# Mutating an antibody Fv against a Rhizobium DUF982 protein

The target is a DUF982 domain-containing protein from Rhizobium: MIRPPRHPTTIPSALSEIRIIFEEACERRGIVQTSSTADELAKPMLDGYASGLRDRQAFYVLADIYP

The starting Fv, with its heavy chain (HC) and light chain (LC) each numbered sequentially: VH: QVQLQESGPGLVKPSETLSLTCTVSGGSSSISNHNWGWIRQPPGKGLEWIGSILPGGVTNYNPSLKSRVTISVDTSKNQFSLKMNSMTAADTAVYYCARVGYHVSSFTDEGITSMFDYWGQGTLVTVSS VL: QSALTQPPSVSGAPGQRVAISCTGSSANIGAGGYVHWYQQLPRTAPKLLIYGDDERPSGVPDRFSGSQSGTSASLVITGLQPEDEADYFCQSLDSSLDALVFGTGTKVTVL

Predicted complex (target, then binder):
């Protein structure tokens, strides 16, 4: 279930696109999304987003760093 | 607790390259498991984020400086570095290294924003002939 | 021209309340970007004071508080002490610049 953003927007957020990359990486790598391994995968991606990183290729790299 | 220490030359000539190193020590911090950033403060005023380096060598630079900046990490020395090309008088500032953090770890919180929770003491870099 | 604007200075007597505004825009605070605050004592590095708009790190007295509304944020110091004399900076993420941005800074003077 997707919550609305803190501020109403009329476009998909950049974080939603990064979430999709995360979910696809979990599926591709056989990682259960509620697992501690998934949390370790999510953290560098969220950290990048929080610093203003928006380059999609960078997020694919981040999604492959942790097991 | 985590300690950060900047090192490098205090004087740089115009058009030359600044090279600074931050040594990370103390605590349980491994440089490869955290995000690290460079911030500068020109004399008399505010702070400017230069860029950050994330695990796996992923860099994120302030677009206003991106063409001149390279941040790198040396895990064997527990150090990360800043190179900034084509220095001018406008680049005179105190340069800080810092650990980057954030307060929320959820893909549903679009407002998440990195913070800087540990800072080095800063090093003054003067660009002068 | 700064993405986050602060008054250059505020002052108060010991025991008084001072407030420091951080005026942003729809590209940063108004887009939902959380606000962090730093205290920079004279001749020292900045220190994280408030994060996530209103959270205090361990060791920061509860006389420091933060808030956010609309496109702006505010840092309030109650019970002003002489050791609070410092520069204070807000910080957020600007979505038009794709950059972490700091406020212009406010010098707090204790009279």
């Amino acid at each position: 279930m997707i919550r609305p953003p803190r501020h109403p927007t009329t476009i998909p957020s950049a974080l939603s696109e990064i979430r999709i990359i995360f979910e696809e990486a979990c599926e591709r790598r056989g990682i259960v999304q509620t697992s501690s391994t998934a949390d370790e995968l999510a953290k560098p991606m969220l950290d990048g987003y929080a610093s203003g990183l928006r380059d999609r290729q960078a997020f694919y790299v981040l999604a492959d760093i942790y097991p | 607790q985590v300690q950060l220490q900047e090192s490098g030359p205090g004087l740089v000539k115009p058009s030359e390259t600044l090279s600074l190193t931050c040594t990370v020590s103390g605590g349980s911090s491994s440089i490869s498991n955290h995000n690290w950033g460079w911030i500068r403060q020109p004399p008399g005023k505010g702070l400017e984020w230069i860029g950050s380096i994330l695990p796996g060598g992923v860099t994120n630079y302030n677009p206003s400086l991106k063409s001149r900046v390279t941040i790198s990490v040396d895990t064997s020395k527990n150090q990360f570095s800043l190179k900034m090309n084509s220095m001018t008088a406008a680049d005179t500032a105190v340069y800080y290294c810092a650990r980057v953090g954030y307060h929320v770890s959820s893909f549903t919180d679009e407002g998440i924003t990195s913070m800087f929770d540990y800072w080095g003491q800063g090093t003054l870099v003067t660009v002068s002939s | 021209q700064s993405a986050l604007t602060q008054p250059p200075s505020v002052s108060g007597a010991p025991g008084q309340r001072v407030a420091i505004s951080c005026t942003g825009s729809s590209a940063n605070i108004g887009a939902g970007g959380y606000v962090h605050w730093y205290q920079q004592l004279p001749r020292t590095a900045p220190k994280l004071l408030i994060y996530g708009d209103d959270e205090r790190p361990s060791g920061v007295p509860d006389r420091f508080s933060g808030s956010q509304s609309g496109t702006s944020a505010s840092l309030v110091i109650t019970g002003l002490q002489p050791e609070d004399e410092a520069d204070y900076f807000c910080q957020s993420l600007d979505s038009s610049l794709d950059a972490l941005v700091f406020g212009t800074g406010t010098k707090v003077t204790v009279l």

However plausible they look, all the structures and binding effects here are computed predictions, not measurements.

## 1. HC E110->F

In the presence of HC E110->F, predicted binding to the target appears diminished. In the parent, this CDR-H3 glutamate hydrogen-bonds to target S13, rests against target L15, and bonds through its backbone to target Y49. The phenylalanine cannot be placed reliably, so its contacts are unknown. Its ring offers no substitute for the side-chain hydrogen bond, which may explain the loss. We keep the parent.

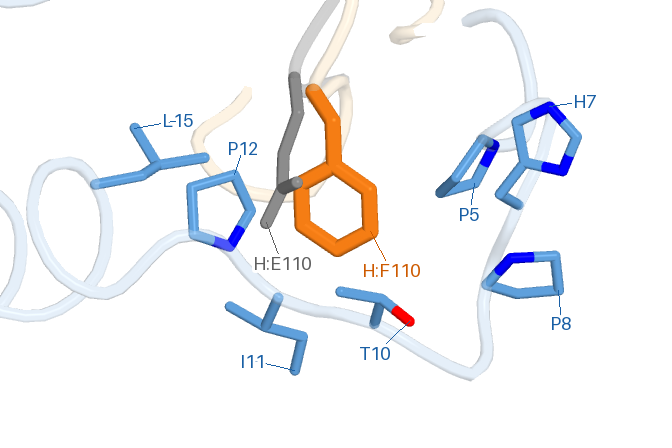
HC E110->F, with the old side chain in gray, the new one in orange, and target residues including H7, P12 and L15 in blue. Here and below, any dashes link polar atoms that lie close in one sampled model; some don't hold up in repeat predictions, and the text doesn't count them.

## 2. HC N60->T

The HC N60->T mutant's engagement with the target is predicted to intensify. In CDR-H2, both asparagine and threonine hydrogen-bond to the backbone of target S51 and touch target L53, but threonine also fits closely against target S51. Meanwhile, LC L93 moves from target G52 to A50. In this setting, a short, branched side chain may sit more snugly against the target while keeping the polar bond. This mutant becomes the parent.

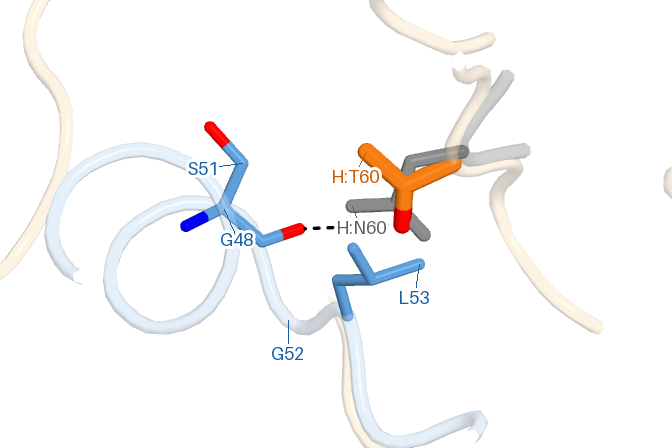
HC N60->T beside target G48, S51, G52 and L53.

## 3. LC I29->P/G33->D

Our model estimates that LC I29->P/G33->D greatly diminishes binding. Both original CDR-L1 residues make backbone hydrogen bonds to target R6, and neither replacement has a dependable modelled position. Proline restricts the backbone, while aspartate adds a charge where there was no side chain, so either could unsettle the loop. We cannot separate their effects, and neither is kept.

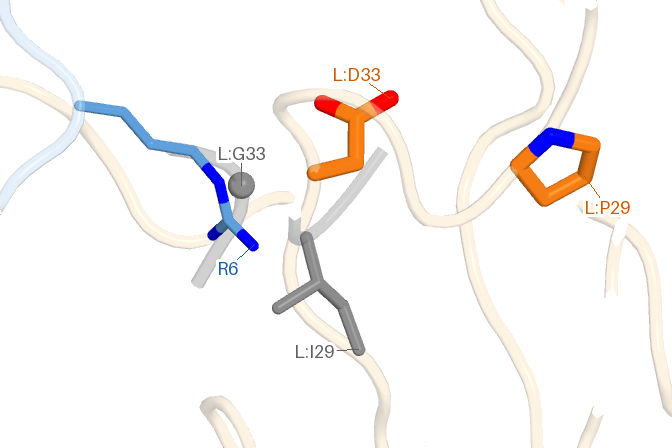
LC I29->P/G33->D with target R6.

## 4. HC T108->E/I112->G

Following HC T108->E/I112->G, the binder is expected to hold the target about as tightly as the parent does. Both positions are in CDR-H3. HC T108 grazes target P5 and L15, and the glutamate is similarly peripheral, near target P5 and R19.

HC I112 lies against target L46, Y49 and A50, whereas glycine only brushes target A50. HC S114 also loses its hydrogen bond to the backbone of target S51. The contacts do not explain why these losses cost so little. The parent stays.

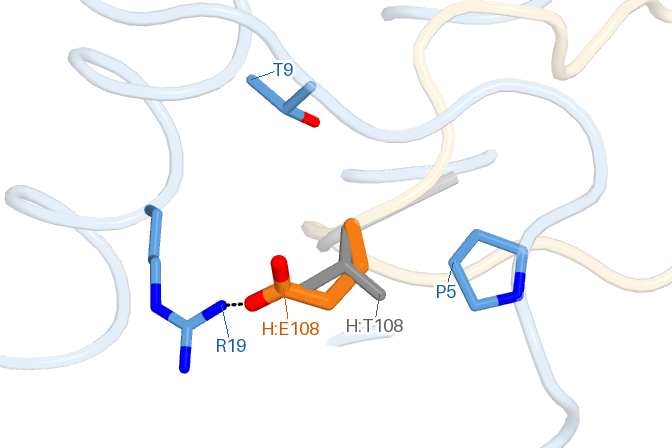
HC T108->E with target P5, T9 and R19.

## 5. HC F107->W/LC I29->E

With the parent as the baseline, HC F107->W/LC I29->E raises predicted affinity for the target. The CDR-H3 tryptophan occupies the same largely hydrophobic, helical patch as the phenylalanine: target L15, I18, R19, F22, A42 and L46. In CDR-L1, the glutamate gives up the backbone bond to target R6 and finds no lasting partner.

Elsewhere, HC V58 gains contact with target L53, and LC D98 with target R54. HC T60 loses its bond to target S51 and its contact with target L53, and LC L93 leaves target A50. The larger indole ring may fill the patch better, but the gain belongs to the pair. Both mutations are carried forward.

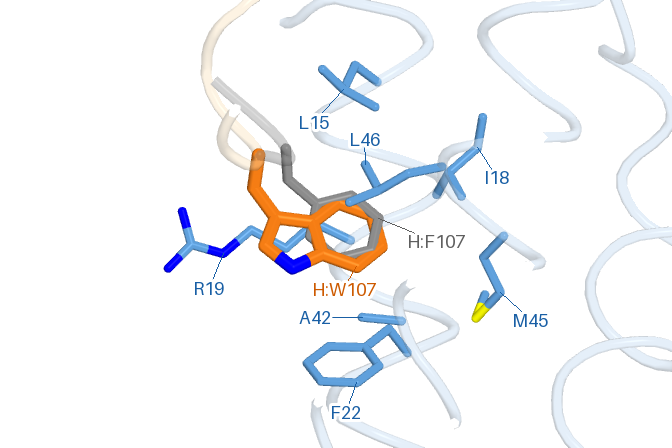
HC F107->W among target L15, I18, R19, F22, A42, M45 and L46.

## 6. HC S32->I/LC Y34->I

Now, when it comes to HC S32->I/LC Y34->I, modelled binding gets much worse. HC S32, in CDR-H1, only skims target Y66. LC Y34, in CDR-L1, leans on target R3 and hydrogen-bonds to the backbone of target P4. Neither isoleucine keeps a steady contact.

The binder shifts, so that HC W107 loses target A42 and HC E110 loses target S13, although HC T60 reaches target L53 and HC I112 reaches target L15. Isoleucine lacks tyrosine's reach and hydroxyl group, a plausible cause, but the HC mutation may contribute too. We discard both.

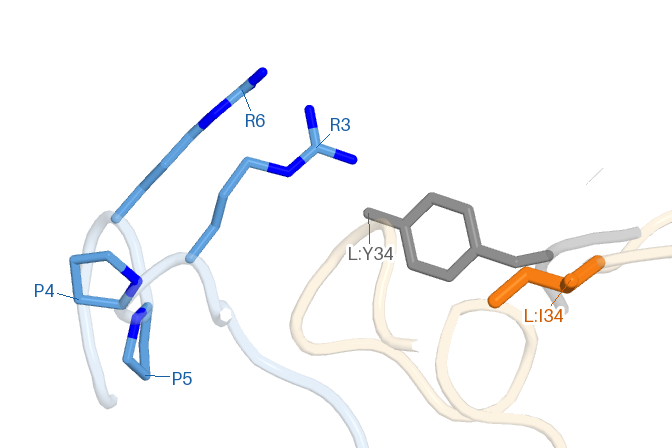
LC Y34->I with target R3, P4, P5 and R6.

## 7. LC G33->L/D54->E

In the presence of LC G33->L/D54->E, computed binding appears essentially unaffected. The backbone bond from LC G33 to target R6 gives way to a faint touch by leucine. In CDR-L2, the salt bridge from LC D54 to target R3 disappears, even though glutamate keeps the charge. These polar links may be worth little here, perhaps because water competes for them. The parent is unchanged.

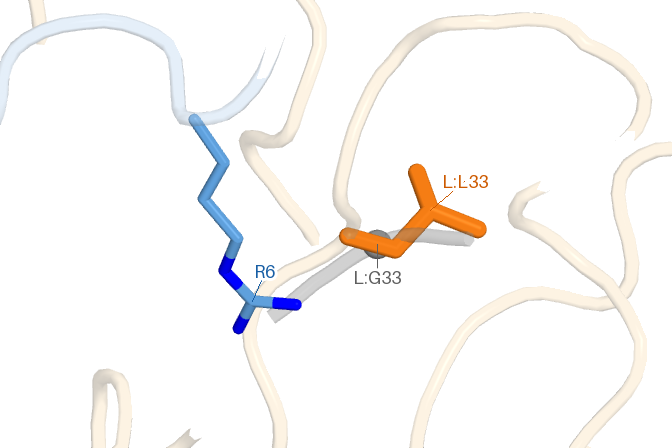
LC G33->L beside target R6.

## 8. HC G56->K/LC D53->I

The HC G56->K/LC D53->I mutant's engagement with the target is predicted to remain roughly steady. In CDR-H2, glycine hardly reaches target I65 and Y66. Lysine lies along both, hydrogen-bonds to the backbones of target I65 and P67, and bonds through its own backbone to target Y66. In CDR-L2, isoleucine forfeits the salt bridges from LC D53 to target R3 and R6.

HC L54 also trades target D47 for P44, and HC T60 takes over target L53 from HC V58. A gain on one chain may cancel a loss on the other, or both may matter little. Neither mutation is adopted.

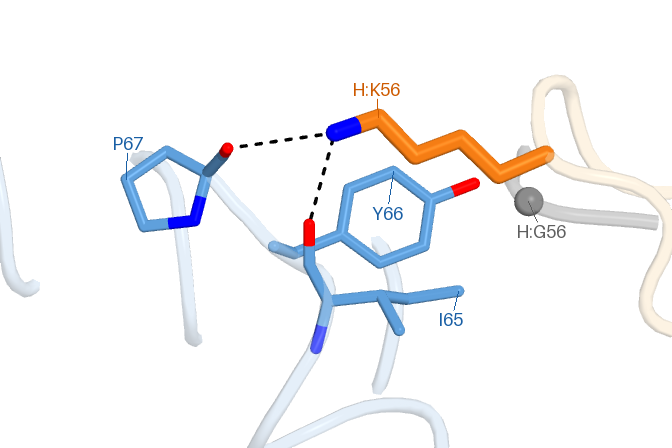
HC G56->K with target I65, Y66 and P67.

## 9. LC A31->V

Our model estimates that LC A31->V leaves binding about the same. This CDR-L1 alanine brushes target H7, and valine makes only glancing contact with target R6 and H7. HC N35 loses its close fit with target D47, as does HC E110 with target S13. The position seems too peripheral for a little extra hydrocarbon to help. We stay with the parent.

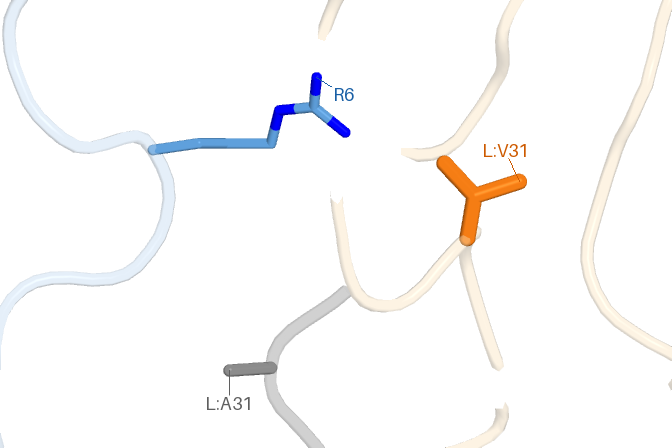
LC A31->V near target R6, with the old binder overlaid on the new pose.

## 10. HC Y102->L/LC G32->Y

Following HC Y102->L/LC G32->Y, the binder is expected to bind the target more tightly. In CDR-H3, the parent's tyrosine lies against the charged target residues K43 and D47, whereas leucine meets the nonpolar target L46 and A50. In CDR-L1, a glycine that grazes target R6 and H7 becomes a tyrosine with a backbone-to-backbone hydrogen bond to target I2.

The pose shifts, bringing HC T60 onto target L53, LC L93 onto target A50 and framework residue LC Q68 onto target M1. Better hydrophobic matching and a new hold on the target's N-terminus are both reasonable explanations, and we cannot choose between them. This double mutant becomes the parent.

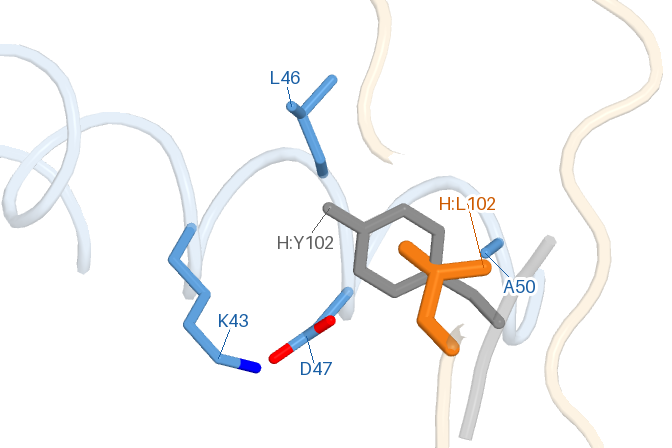
HC Y102->L with target K43, L46, D47 and A50.

## 11. HC L54->H/T60->N

With the parent as the baseline, HC L54->H/T60->N lowers predicted affinity. In CDR-H2, HC L54 sits against target D47 and G48, while histidine only skims these and target S51 and L62. The restored asparagine keeps target L53 and exchanges threonine's packing against target S51 for a bond to its backbone.

HC E110 loses target S13, HC L102 leaves target A50 for K43 and D47, and HC N35 gains a bond to target S51. A flat, polar histidine may fit this helix less well than leucine, though this mutant alone cannot assign the blame. The parent stands.

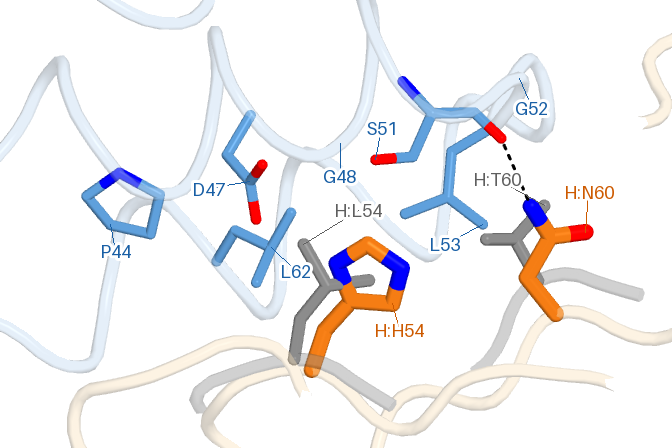
HC L54->H/T60->N with target residues including D47, G48, S51, L53 and L62.

## 12. HC T59->M/D109->W

When it comes to HC T59->M/D109->W, modelled binding gets far worse. In CDR-H2, threonine and methionine alike make only slight contact with target L53. In CDR-H3, an aspartate at the edge of target L15 becomes a tryptophan pressed against target L15, I18, M45 and L46.

The binder shifts, and HC W107 loses target L15, I18 and R19, while HC L54 gains target L53 and HC L102 gains target D47. The two tryptophans seem to compete for one patch, although the methionine cannot be ruled out. Note that a residue's new contacts can come at a neighbour's expense. We keep neither mutation.

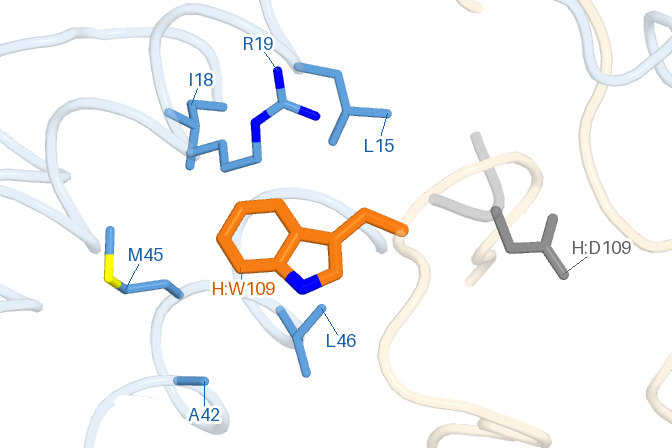
HC D109->W with target L15, I18, R19, A42, M45 and L46.

## 13. HC L54->H

In the presence of HC L54->H alone, predicted binding appears greatly diminished. Leucine's fit against target D47 and G48 is replaced by a marginal contact with target L62. As the pose changes, HC T60 loses target S51, HC L102 loses target A50, and HC E110 loses its bond to target S13. New contacts from HC L102, V104 and W107 to target D47, I2 and R3, respectively, do not compensate.

This isolates the histidine as harmful and suggests that leucine helps seat the binder on the helix. The parent is retained.

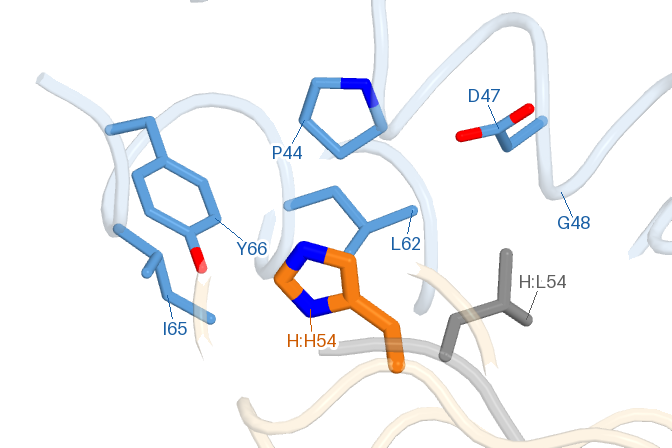
HC L54->H with target residues including P44, D47, G48 and L62.

## 14. HC V58->F/T113->I

The HC V58->F/T113->I mutant's engagement with the target is predicted to fade sharply. In CDR-H2, phenylalanine keeps valine's contacts with target V61 and L62 but exchanges target L53 for A58. In CDR-H3, HC T113 lightly touches target A50, and isoleucine has no stable partner.

HC N35 switches its hydrogen bond from target D47 to S51, HC L102 loses target A50, and HC E110 loses its bond to target S13. Backbone bonds form from HC N33 to target K43 and from HC G56 to target Y66. The bulky ring may displace its neighbours, or the isoleucine may disturb CDR-H3. Both are dropped.

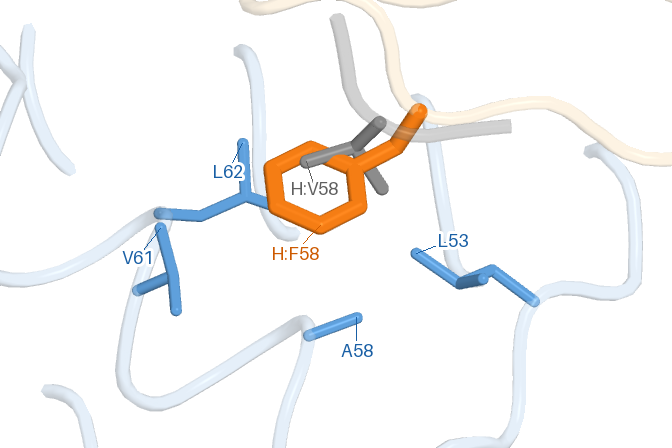
HC V58->F with target L53, A58, V61 and L62.

## 15. HC T60->N

Our model estimates that HC T60->N does not appreciably change binding. Asparagine keeps the contact with target L53 and bonds to the backbone of target S51 in place of threonine's packing there. HC L54 loses target G48, and HC V58 loses target L53.

Threonine's advantage in mutant 2 therefore seems to depend on its surroundings, and the loss in mutant 11 points to the histidine. We keep the threonine.

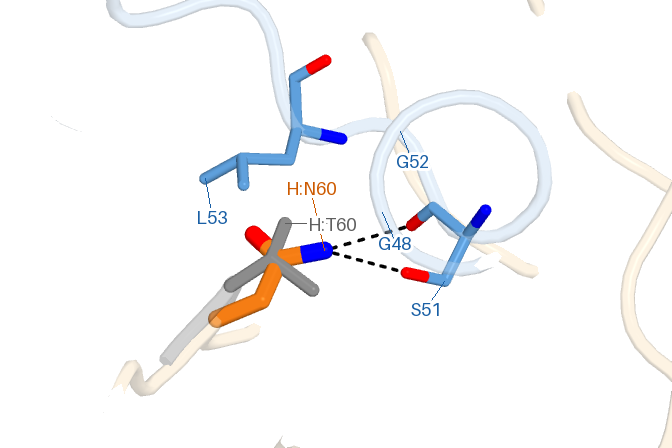
HC T60->N beside target G48, S51, G52 and L53.

## The final design and what the target wants

The best design is mutant 10, which carries HC N60->T/Y102->L/F107->W and LC I29->E/G32->Y and is predicted to bind far better than the start, with a confidently modelled interface.

Its sequence: VH: QVQLQESGPGLVKPSETLSLTCTVSGGSSSISNHNWGWIRQPPGKGLEWIGSILPGGVTTYNPSLKSRVTISVDTSKNQFSLKMNSMTAADTAVYYCARVGLHVSSWTDEGITSMFDYWGQGTLVTVSS VL: QSALTQPPSVSGAPGQRVAISCTGSSANEGAYGYVHWYQQLPRTAPKLLIYGDDERPSGVPDRFSGSQSGTSASLVITGLQPEDEADYFCQSLDSSLDALVFGTGTKVTVL

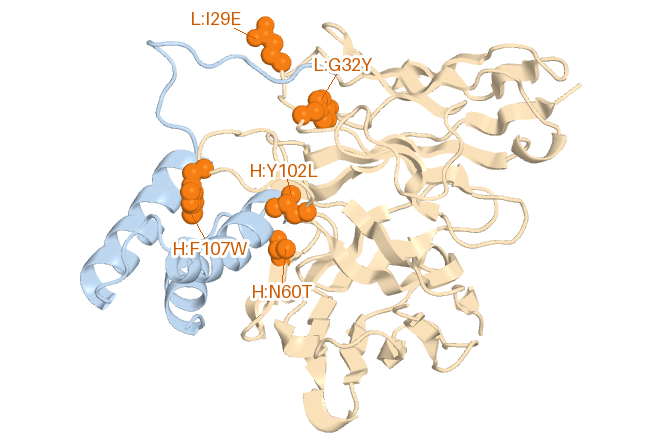
The whole final complex, with the target in pale blue, the binder in pale orange and the side chains that differ from the start as orange spheres.

The predictions favor a CDR-H3 with one large aromatic residue at HC 107, covering the helical patch around target L15, I18, F22 and L46. The best design has tryptophan there and leucine at HC 102, against target L46 and A50, although each arrived with a partner mutation. Glutamate is favored over phenylalanine at HC 110, where it bonds to target S13 and, in the final design, forms a salt bridge with target R6. The small polar residues HC S114 and N35, never mutated here, supply hydrogen bonds to target A50 and S51 and to target D47, respectively.

In CDR-H2, the predictions favor modest aliphatic side chains, leucine at HC 54 and probably valine at HC 58, with a small polar residue at HC 60. The LC holds the target's N-terminus, through the backbone of LC Y32 at target I2 and through LC Y34, which appears worth preserving, at target R3. The CDR-L2 salt bridges and the HC I112 side chain seem more dispensable, judging from double mutants.

The predictions argue against histidine at HC 54 and phenylalanine at HC 110. With the caution due to paired mutations, they also argue against a competing tryptophan at HC 109, a bulky ring at HC 58, isoleucine at LC 34, and proline at LC 29 combined with aspartate at LC 33.